# Side-chain substitutions in a minibinder against acylphosphatase

A loop phenylalanine stood at the centre of the chosen site on the target, an acylphosphatase from Pseudomonadota, with two helices of a 71-residue minibinder gathered around its ring. All structures and binding effects described here were computed, and none should be taken as an experimental observation.

Target sequence: MVISRKIFISGRVQGVFFRESTRQKADDLKLQGGVRNLNDGRVEVQVTGQEERVQRLIKWLKMGPKFAKVSTIEVIEMDVSERTDDPSALQQNAVFDVWSTK

Starting binder sequence: PPAAPAPGMTPEEEARDLIRYARELEGAPLSDPRVVALKAWFEAFIDRLDGKPAPDEIQDGLGPIFFRFYQ

A model of the two together, with the target as the first chain:
């Protein structure tokens, strides 16, 4: 079953290669979406894909890369049609990207 | 590679030195004492940033060092 999630990650999660590590993990899991830093110090992930693989990404996000210190993670359900403003969403090959800080 | 940054050195200047030193060691094995020192320096540098990301161009240059050691 294909699901979508919006995920907010708090802690020491910026400046520790969290975004690119997340992109690599999501790509390995064949998940679509993106990751960005937020100006409040959090990392935001939006992800779409097979439920089991999304849950594996969420499990990994609770630890993050080597230097990350994840304090909390918030997972919000999304409709599959609510994916972010990616102009390439019309393409069959939508992938997981690093997005600009918001 | 210094154990601590020189007085007056900015995080950006230190990061550029880190990137240059890493490039000089690109072919060296992970057991090379110079690479071990580079790893220790990189770890201390990231810890000193304490979650404050470097500017994007600098952060991009640090990525290969991170993924060399922790992938």
């Amino acid at each position: 079953m294909v699901i979508s999630r919006k995920i907010f990650i708090s802690g020491r999660v910026q400046g520790v290669f969290f975004r690119e590590s997340t992109r690599q993990k999501a790509d390995d899991l064949k998940l679509q979406g993106g990751v960005r830093n937020l100006n409040d110090g959090r990392v935001e992930v939006q992800v779409t894909g097979q439920e089991e693989r999304v849950q594996r990404l969420i499990k990994w996000l609770k630890m993050g890369p080597k230097f990350a210190k994840v304090s909390t993670i918030e997972v919000i359900e999304m409709d599959v049609s609510e994916r972010t403003d990616d102009p390439s969403a019309l393409q069959q090959n939508a992938v997981f990207d690093v997005w600009s800080t918001k | 590679p210094p154990a601590a940054p020189a007085p007056g050195m900015t995080p950006e200047e230190e990061a550029r030195d880190l990137i240059r030193y890493a490039r000089e060691l690109e072919g060296a094995p992970l057991s090379d004492p110079r690479v071990v020192a580079l790893k220790a320096w990189f770890e201390a540098f990231i810890d000193r940033l304490d979650g404050k990301p470097a500017p994007d161009e600098i952060q991009d240059g640090l990525g290969p060092i991170f993924f060399r050691f922790y992938q």

That residue, target Phe17, was contacted by binder Phe42 and Ile46 from helix 2 and by Leu62 and Phe66 from helix 3. Another loop segment of the target, Pro65 to Phe67, met binder Glu43, Ile46, Phe66 and Tyr70. Around these contacts, binder Asp47 formed a salt bridge with target Arg12, and binder Pro53 rested on target Gln14. The binder's own Phe67 lay against the helical target residues Glu20, Ser21 and Gln24. Each design was made from, and compared with, the best one so far, termed the incumbent.

## E43D

Against the starting design, E43D was predicted to win on binding. The substitution shortened a helix 2 side chain by one methylene while preserving its charge and its contact with target Phe67. Nearby, binder Asp47 came to touch the same ring, and binder Asp50 formed a salt bridge with target Arg12. The shorter acid may have let this end of the helix settle more closely against the target. Asp43 was carried forward.

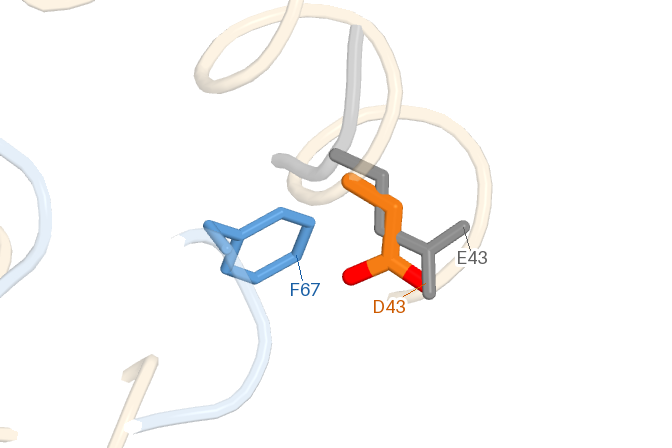
The E43D substitution beside target Phe67, with the old side chain in gray, the new one in orange and the target in blue. Dashes in these pictures mark polar contacts in a single prediction; only those that persist from model to model count as bonds in the text.

## G63A+F66H

When binding was modelled for G63A+F66H, the result was a gain over the incumbent. Both positions lay in helix 3. Gly63 had only grazed target Phe17, whereas the methyl group of alanine packed against it; alanine also generally stabilizes a helix better than glycine. At position 66, phenylalanine had reached target Phe17, Lys66 and Phe67, and the smaller, more polar histidine retained only Phe17. The gain could not be assigned to either substitution alone, and both entered the incumbent.

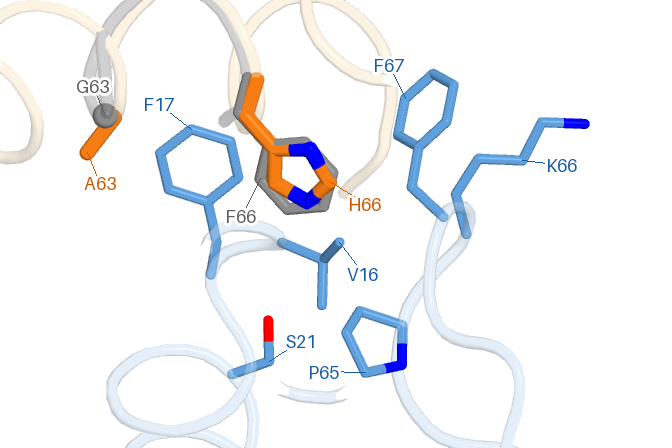
G63A+F66H with the surrounding target residues, including Phe17, Pro65, Lys66 and Phe67.

## D43E

In comparison to the incumbent, the binder carrying D43E showed a loss of predicted affinity. The restored glutamate touched target Phe67, as the aspartate had, and binder His66 gained a contact with that ring. These contacts did not account for the loss, but the result agreed with the first design in favoring the shorter acid. Asp43 was retained.

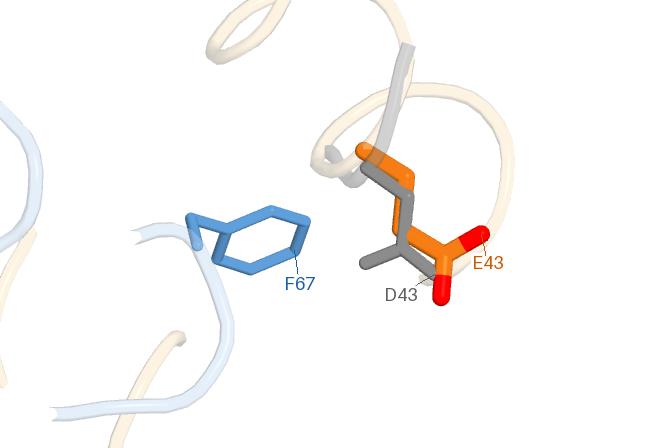
D43E next to target Phe67.

## Y70N

From the prediction, it seemed that Y70N left affinity for the target much lower. Tyr70, in helix 3, had lain against target Lys66 and Phe67, where a broad ring could cover both the hydrocarbon stem of a lysine and an aromatic neighbor. The short, polar asparagine scarcely reached either. Binder Lys39 also ended up close to target Lys66, so charge repulsion may have compounded the loss of packing. The incumbent kept its tyrosine.

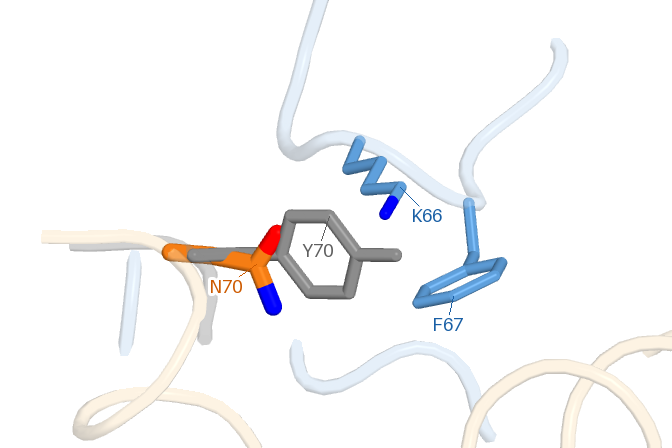
Y70N opposite target Lys66 and Phe67.

## I46L+D50N

With I46L+D50N applied, modelled binding was sharply reduced. Ile46 had spanned target Phe17 and Phe67, while Asp50, in a binder loop, had by this stage only a marginal contact with target Arg12. The variant could not be placed reliably on the target, so its contacts were unknown. Reshaping the hydrophobic side chain, removing the negative charge or both could have been responsible, and neither substitution was kept.

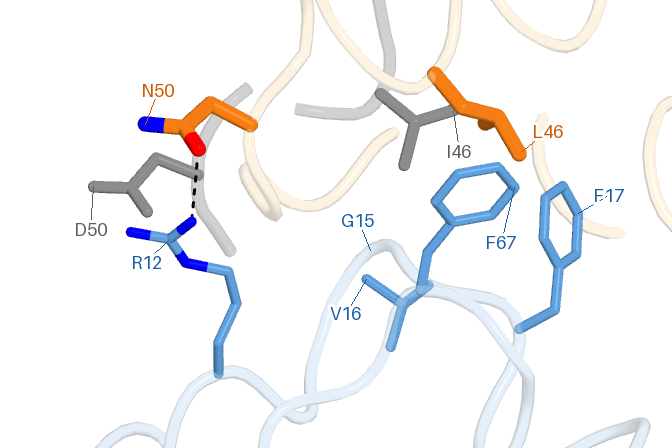
I46L+D50N with target Arg12, Gly15, Val16, Phe17 and Phe67.

## D43A

Set against the incumbent, D43A emerged as the predicted winner on binding. Alanine still reached target Phe67, and binder His66 now touched that ring too. The histidine contact was an insufficient explanation, since it had also appeared in the unfavorable D43E design. The order at position 43, alanine ahead of aspartate and aspartate ahead of glutamate, suggested instead that a small side chain fitted best, perhaps with a further benefit from removing a carboxylate beside a nonpolar ring. The Ala43 design became the incumbent.

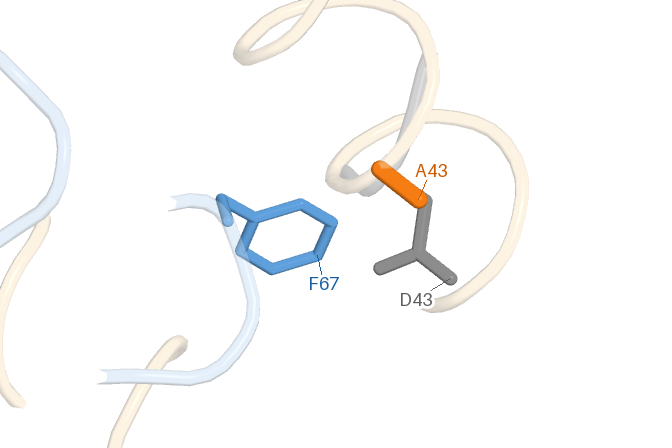
D43A alongside target Phe67.

## P53K

For the P53K variant, the computed result was a large loss of binding relative to the incumbent. The loop proline had rested on target Gln14, whereas lysine brought a positive charge close to target Arg19. The salt bridge between that arginine and binder Asp56 disappeared, and a new contact between binder Phe42 and target Phe67 did not compensate. Electrostatic repulsion was a plausible cause, although the loop may also have depended on the rigidity of proline. Pro53 stayed in place.

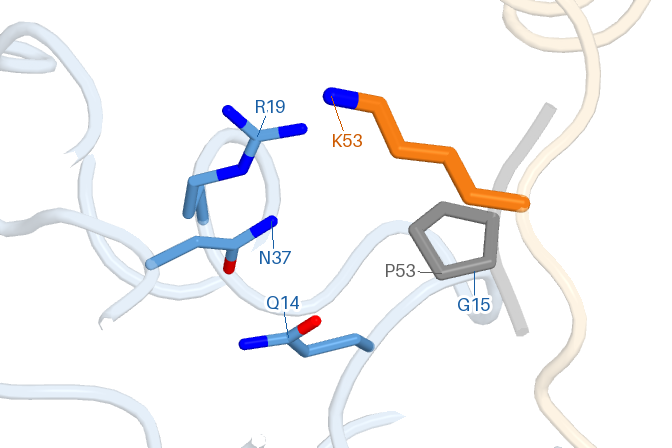
P53K among target Gln14, Gly15, Arg19 and Asn37.

## Q59M

Compared with the incumbent, the binder carrying Q59M showed a gain in predicted affinity. Glutamine at this helix 3 position had merely brushed target Gly15 and Phe17, and methionine packed against both. A flexible, nonpolar side chain of similar length probably suited this surface better than an amide, since the glycine left room for close approach and the phenylalanine offered a hydrophobic face. Met59 was adopted.

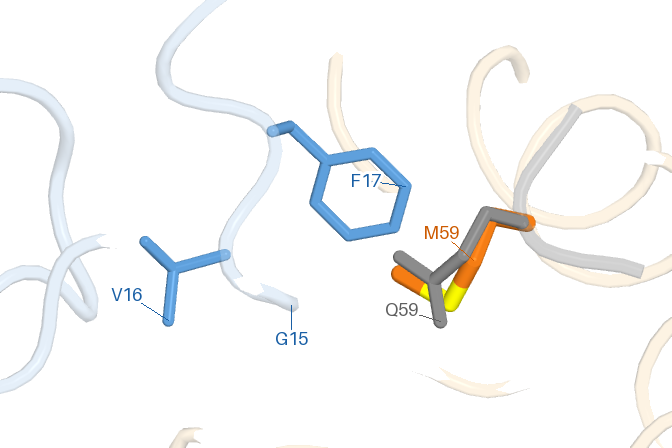
Q59M with target Gly15, Val16 and Phe17.

## L62R

It appeared that L62R left computed affinity far lower. Leu62 had contributed to the hydrophobic face that helix 3 presented to target Phe17, and with arginine there, no dependable bound arrangement was found. Burying a long, charged side chain at such a site would be expected to carry a heavy desolvation cost. The substitution was discarded.

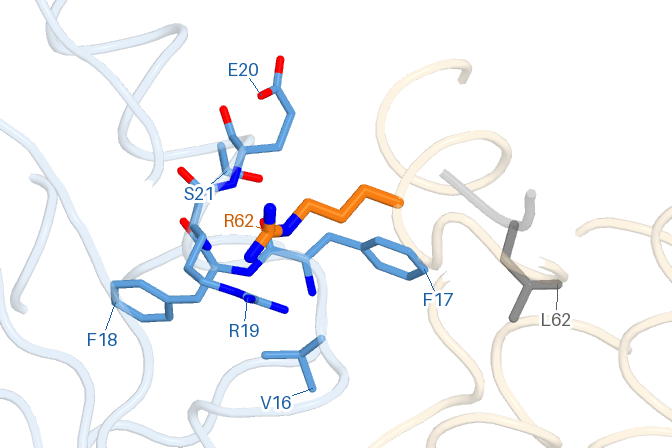
The L62R variant laid onto the earlier design's pose, with target residues Val16 through Ser21.

## I46L

With I46L applied alone, predicted binding was greatly reduced. Leucine touched target Phe17 and Phe67 just as isoleucine had, so the contacts did not explain the difference. The two residues are isomers, and moving the branch one carbon farther from the backbone may have spoiled a close fit against the two rings. I46L was thus sufficient for a large loss without D50N, whose own effect remained unknown. Ile46 was retained.

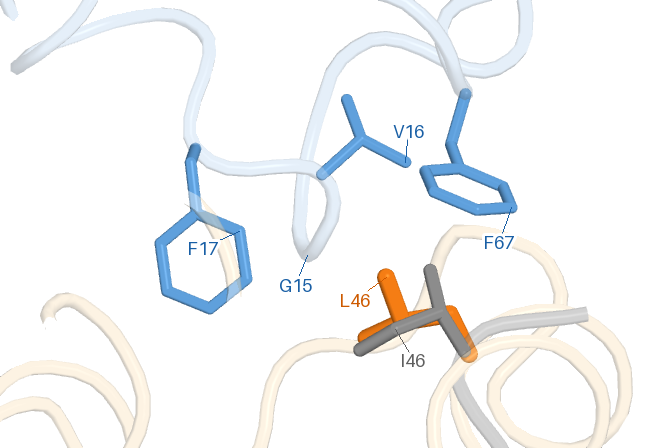
I46L with target Gly15, Val16, Phe17 and Phe67.

## K52F

Against the incumbent, K52F was predicted to lose heavily on binding. Lys52, in the loop between helices 2 and 3, had made only glancing contact with target Gln14, yet the phenylalanine variant had no well-defined position on the target. So slight a contact could not explain the loss. An exposed aromatic ring might have disturbed the loop, but this remained conjecture. The lysine was kept.

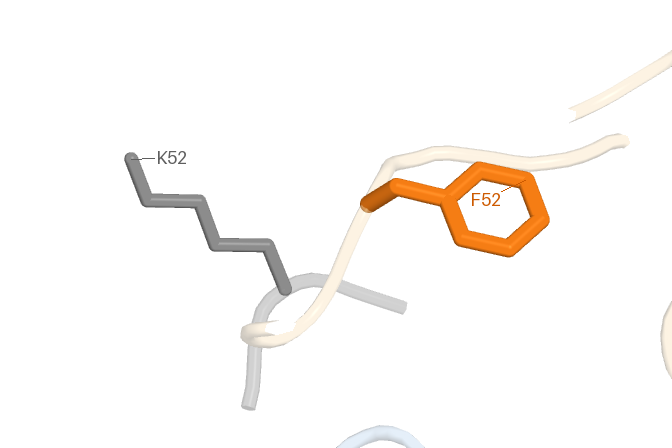
The K52F variant laid onto the earlier design's pose, with no target residue close enough to be drawn.

## I46K

Modelling of the I46K variant returned a large loss of binding relative to the incumbent. Where isoleucine had bridged target Phe17 and Phe67, lysine yielded no trustworthy complex. A charged amine was presumably ill suited to this aromatic environment. Since nonpolar leucine had also fared badly, the position appeared to require a particular shape as well as hydrophobicity. The incumbent was unchanged.

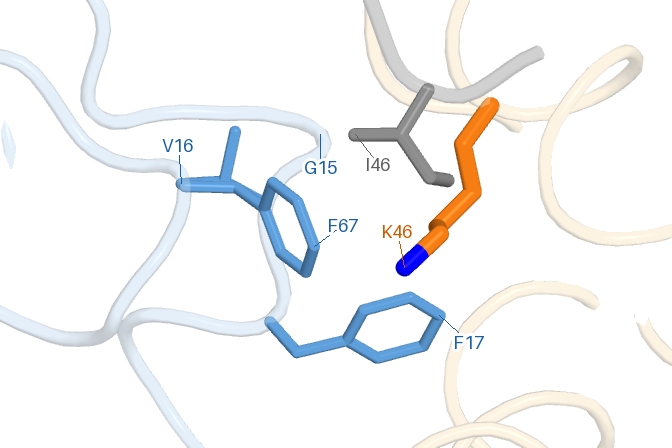
I46K with target Phe17 and Phe67 and the nearby Gly15 and Val16.

## L62S+Y70W

Relative to the incumbent, the binder carrying L62S+Y70W showed a steep fall in predicted affinity. Leu62 had packed against target Phe17, and Tyr70 against target Lys66 and Phe67, but the placement of the variant was too uncertain for new contacts to be assigned. Serine removed much of the nonpolar bulk at one helix 3 position, while tryptophan enlarged the ring at the other. Their effects could not be separated, and neither was carried forward.

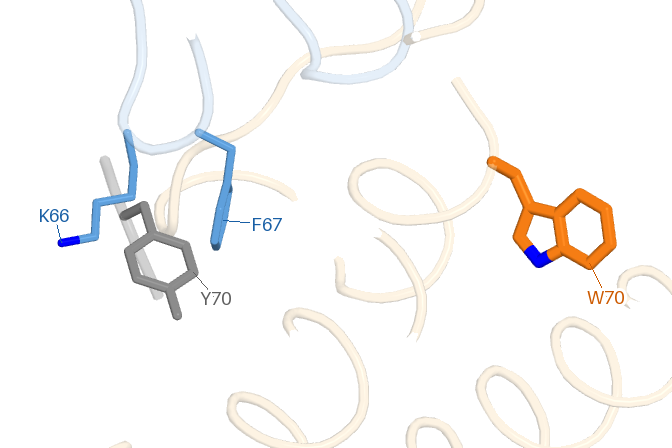
Y70W in the double variant, laid onto the earlier design's pose beside target Lys66 and Phe67.

## F42M

The calculation suggested that F42M left affinity for the target lower. In the incumbent, Phe42 of helix 2 touched both target Phe17 and target Phe67, whereas methionine reached only Phe17. Although still hydrophobic, the narrower and more flexible side chain probably could not reproduce the broad surface with which the ring engaged both partners. Phe42 was preserved.

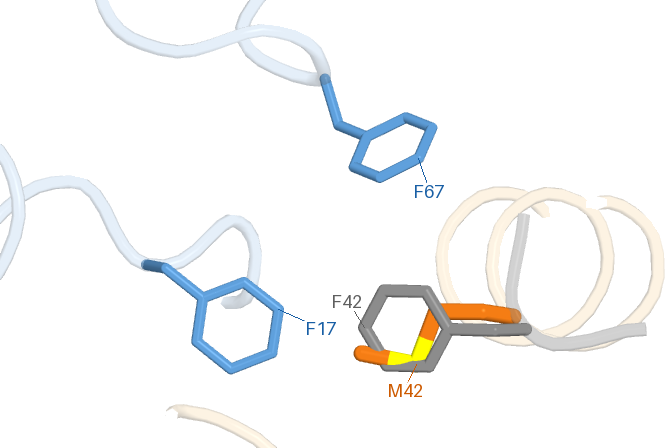
F42M with target Phe17 and Phe67.

## H66Y

With H66Y applied, predicted binding was approximately maintained. Tyrosine kept the contacts that histidine had made with target Phe17 and Phe67, and it also packed against target Lys66 and formed a hydrogen bond to that residue's backbone. These additions brought no evident advantage, possibly because the new bond merely replaced bonds to water. His66 remained in the incumbent.

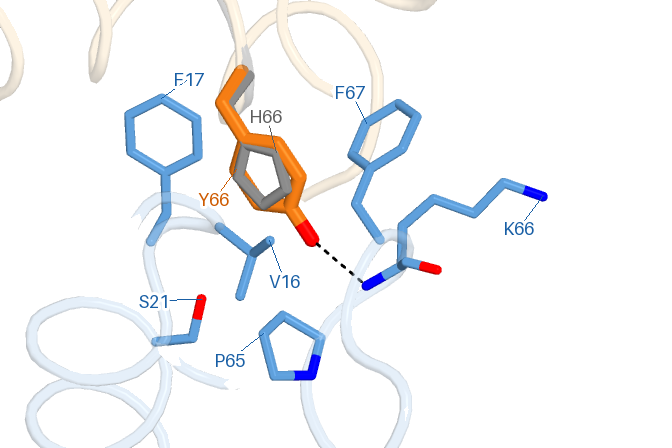
H66Y with neighboring target residues, including Phe17, Pro65, Lys66 and Phe67.

## Y70F

Against the incumbent, Y70F was predicted roughly to tie on binding. Phenylalanine lay against target Lys66 and Phe67 as tyrosine had. Read alongside the large loss with asparagine, this implied that the ring supplied the useful interaction and that the hydroxyl was dispensable. Tyr70 was left in place.

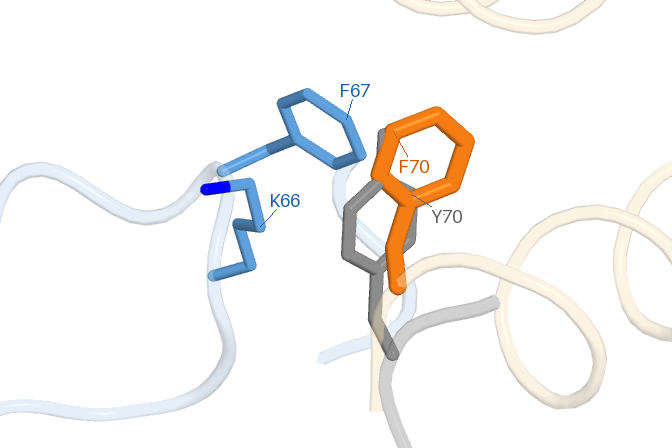
Y70F beside target Lys66 and Phe67.

## The final design: E43A+Q59M+G63A+F66H

The best design overall carried E43A, reached by way of aspartate, together with Q59M, G63A and F66H. It was predicted to bind far better than the starting design, and its interface was modelled with confidence.

Final binder sequence: PPAAPAPGMTPEEEARDLIRYARELEGAPLSDPRVVALKAWFAAFIDRLDGKPAPDEIMDGLAPIHFRFYQ

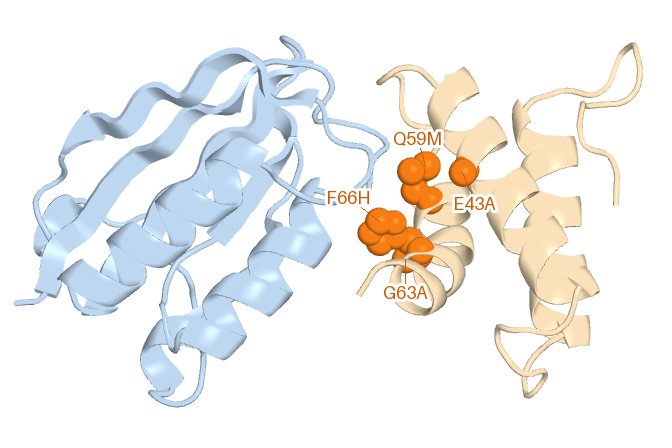
The whole final complex, with the target in pale blue, the binder in pale orange and the side chains that differ from the start as orange spheres.

## What the target asked of a binder

The predictions favored a closely fitted, largely nonpolar surface around target Phe17 and Phe67. On binder helix 2, this meant phenylalanine at position 42 and isoleucine at 46, each touching both rings, with a small residue such as alanine at 43. On helix 3, it meant methionine at 59 and leucine at 62 against target Phe17, and either tyrosine or phenylalanine at 70 against target Lys66 and Phe67. Binder Ala63 and His66 were favored as a pair, and tyrosine served about equally well at 66.

Around this core, the favored design retained salt bridges from binder Asp47 to target Arg12 and from binder Asp56 to target Arg19, as well as the contact of binder Phe67 with the target helix, although these binder positions were never varied. In the binder loop, Lys52 and Pro53 were each preferred to the one replacement tried. The predictions argued against positive charge at positions 46 and 62 or near target Arg19, against giving up the rings at 42 and 70, and against treating leucine as interchangeable with isoleucine at 46.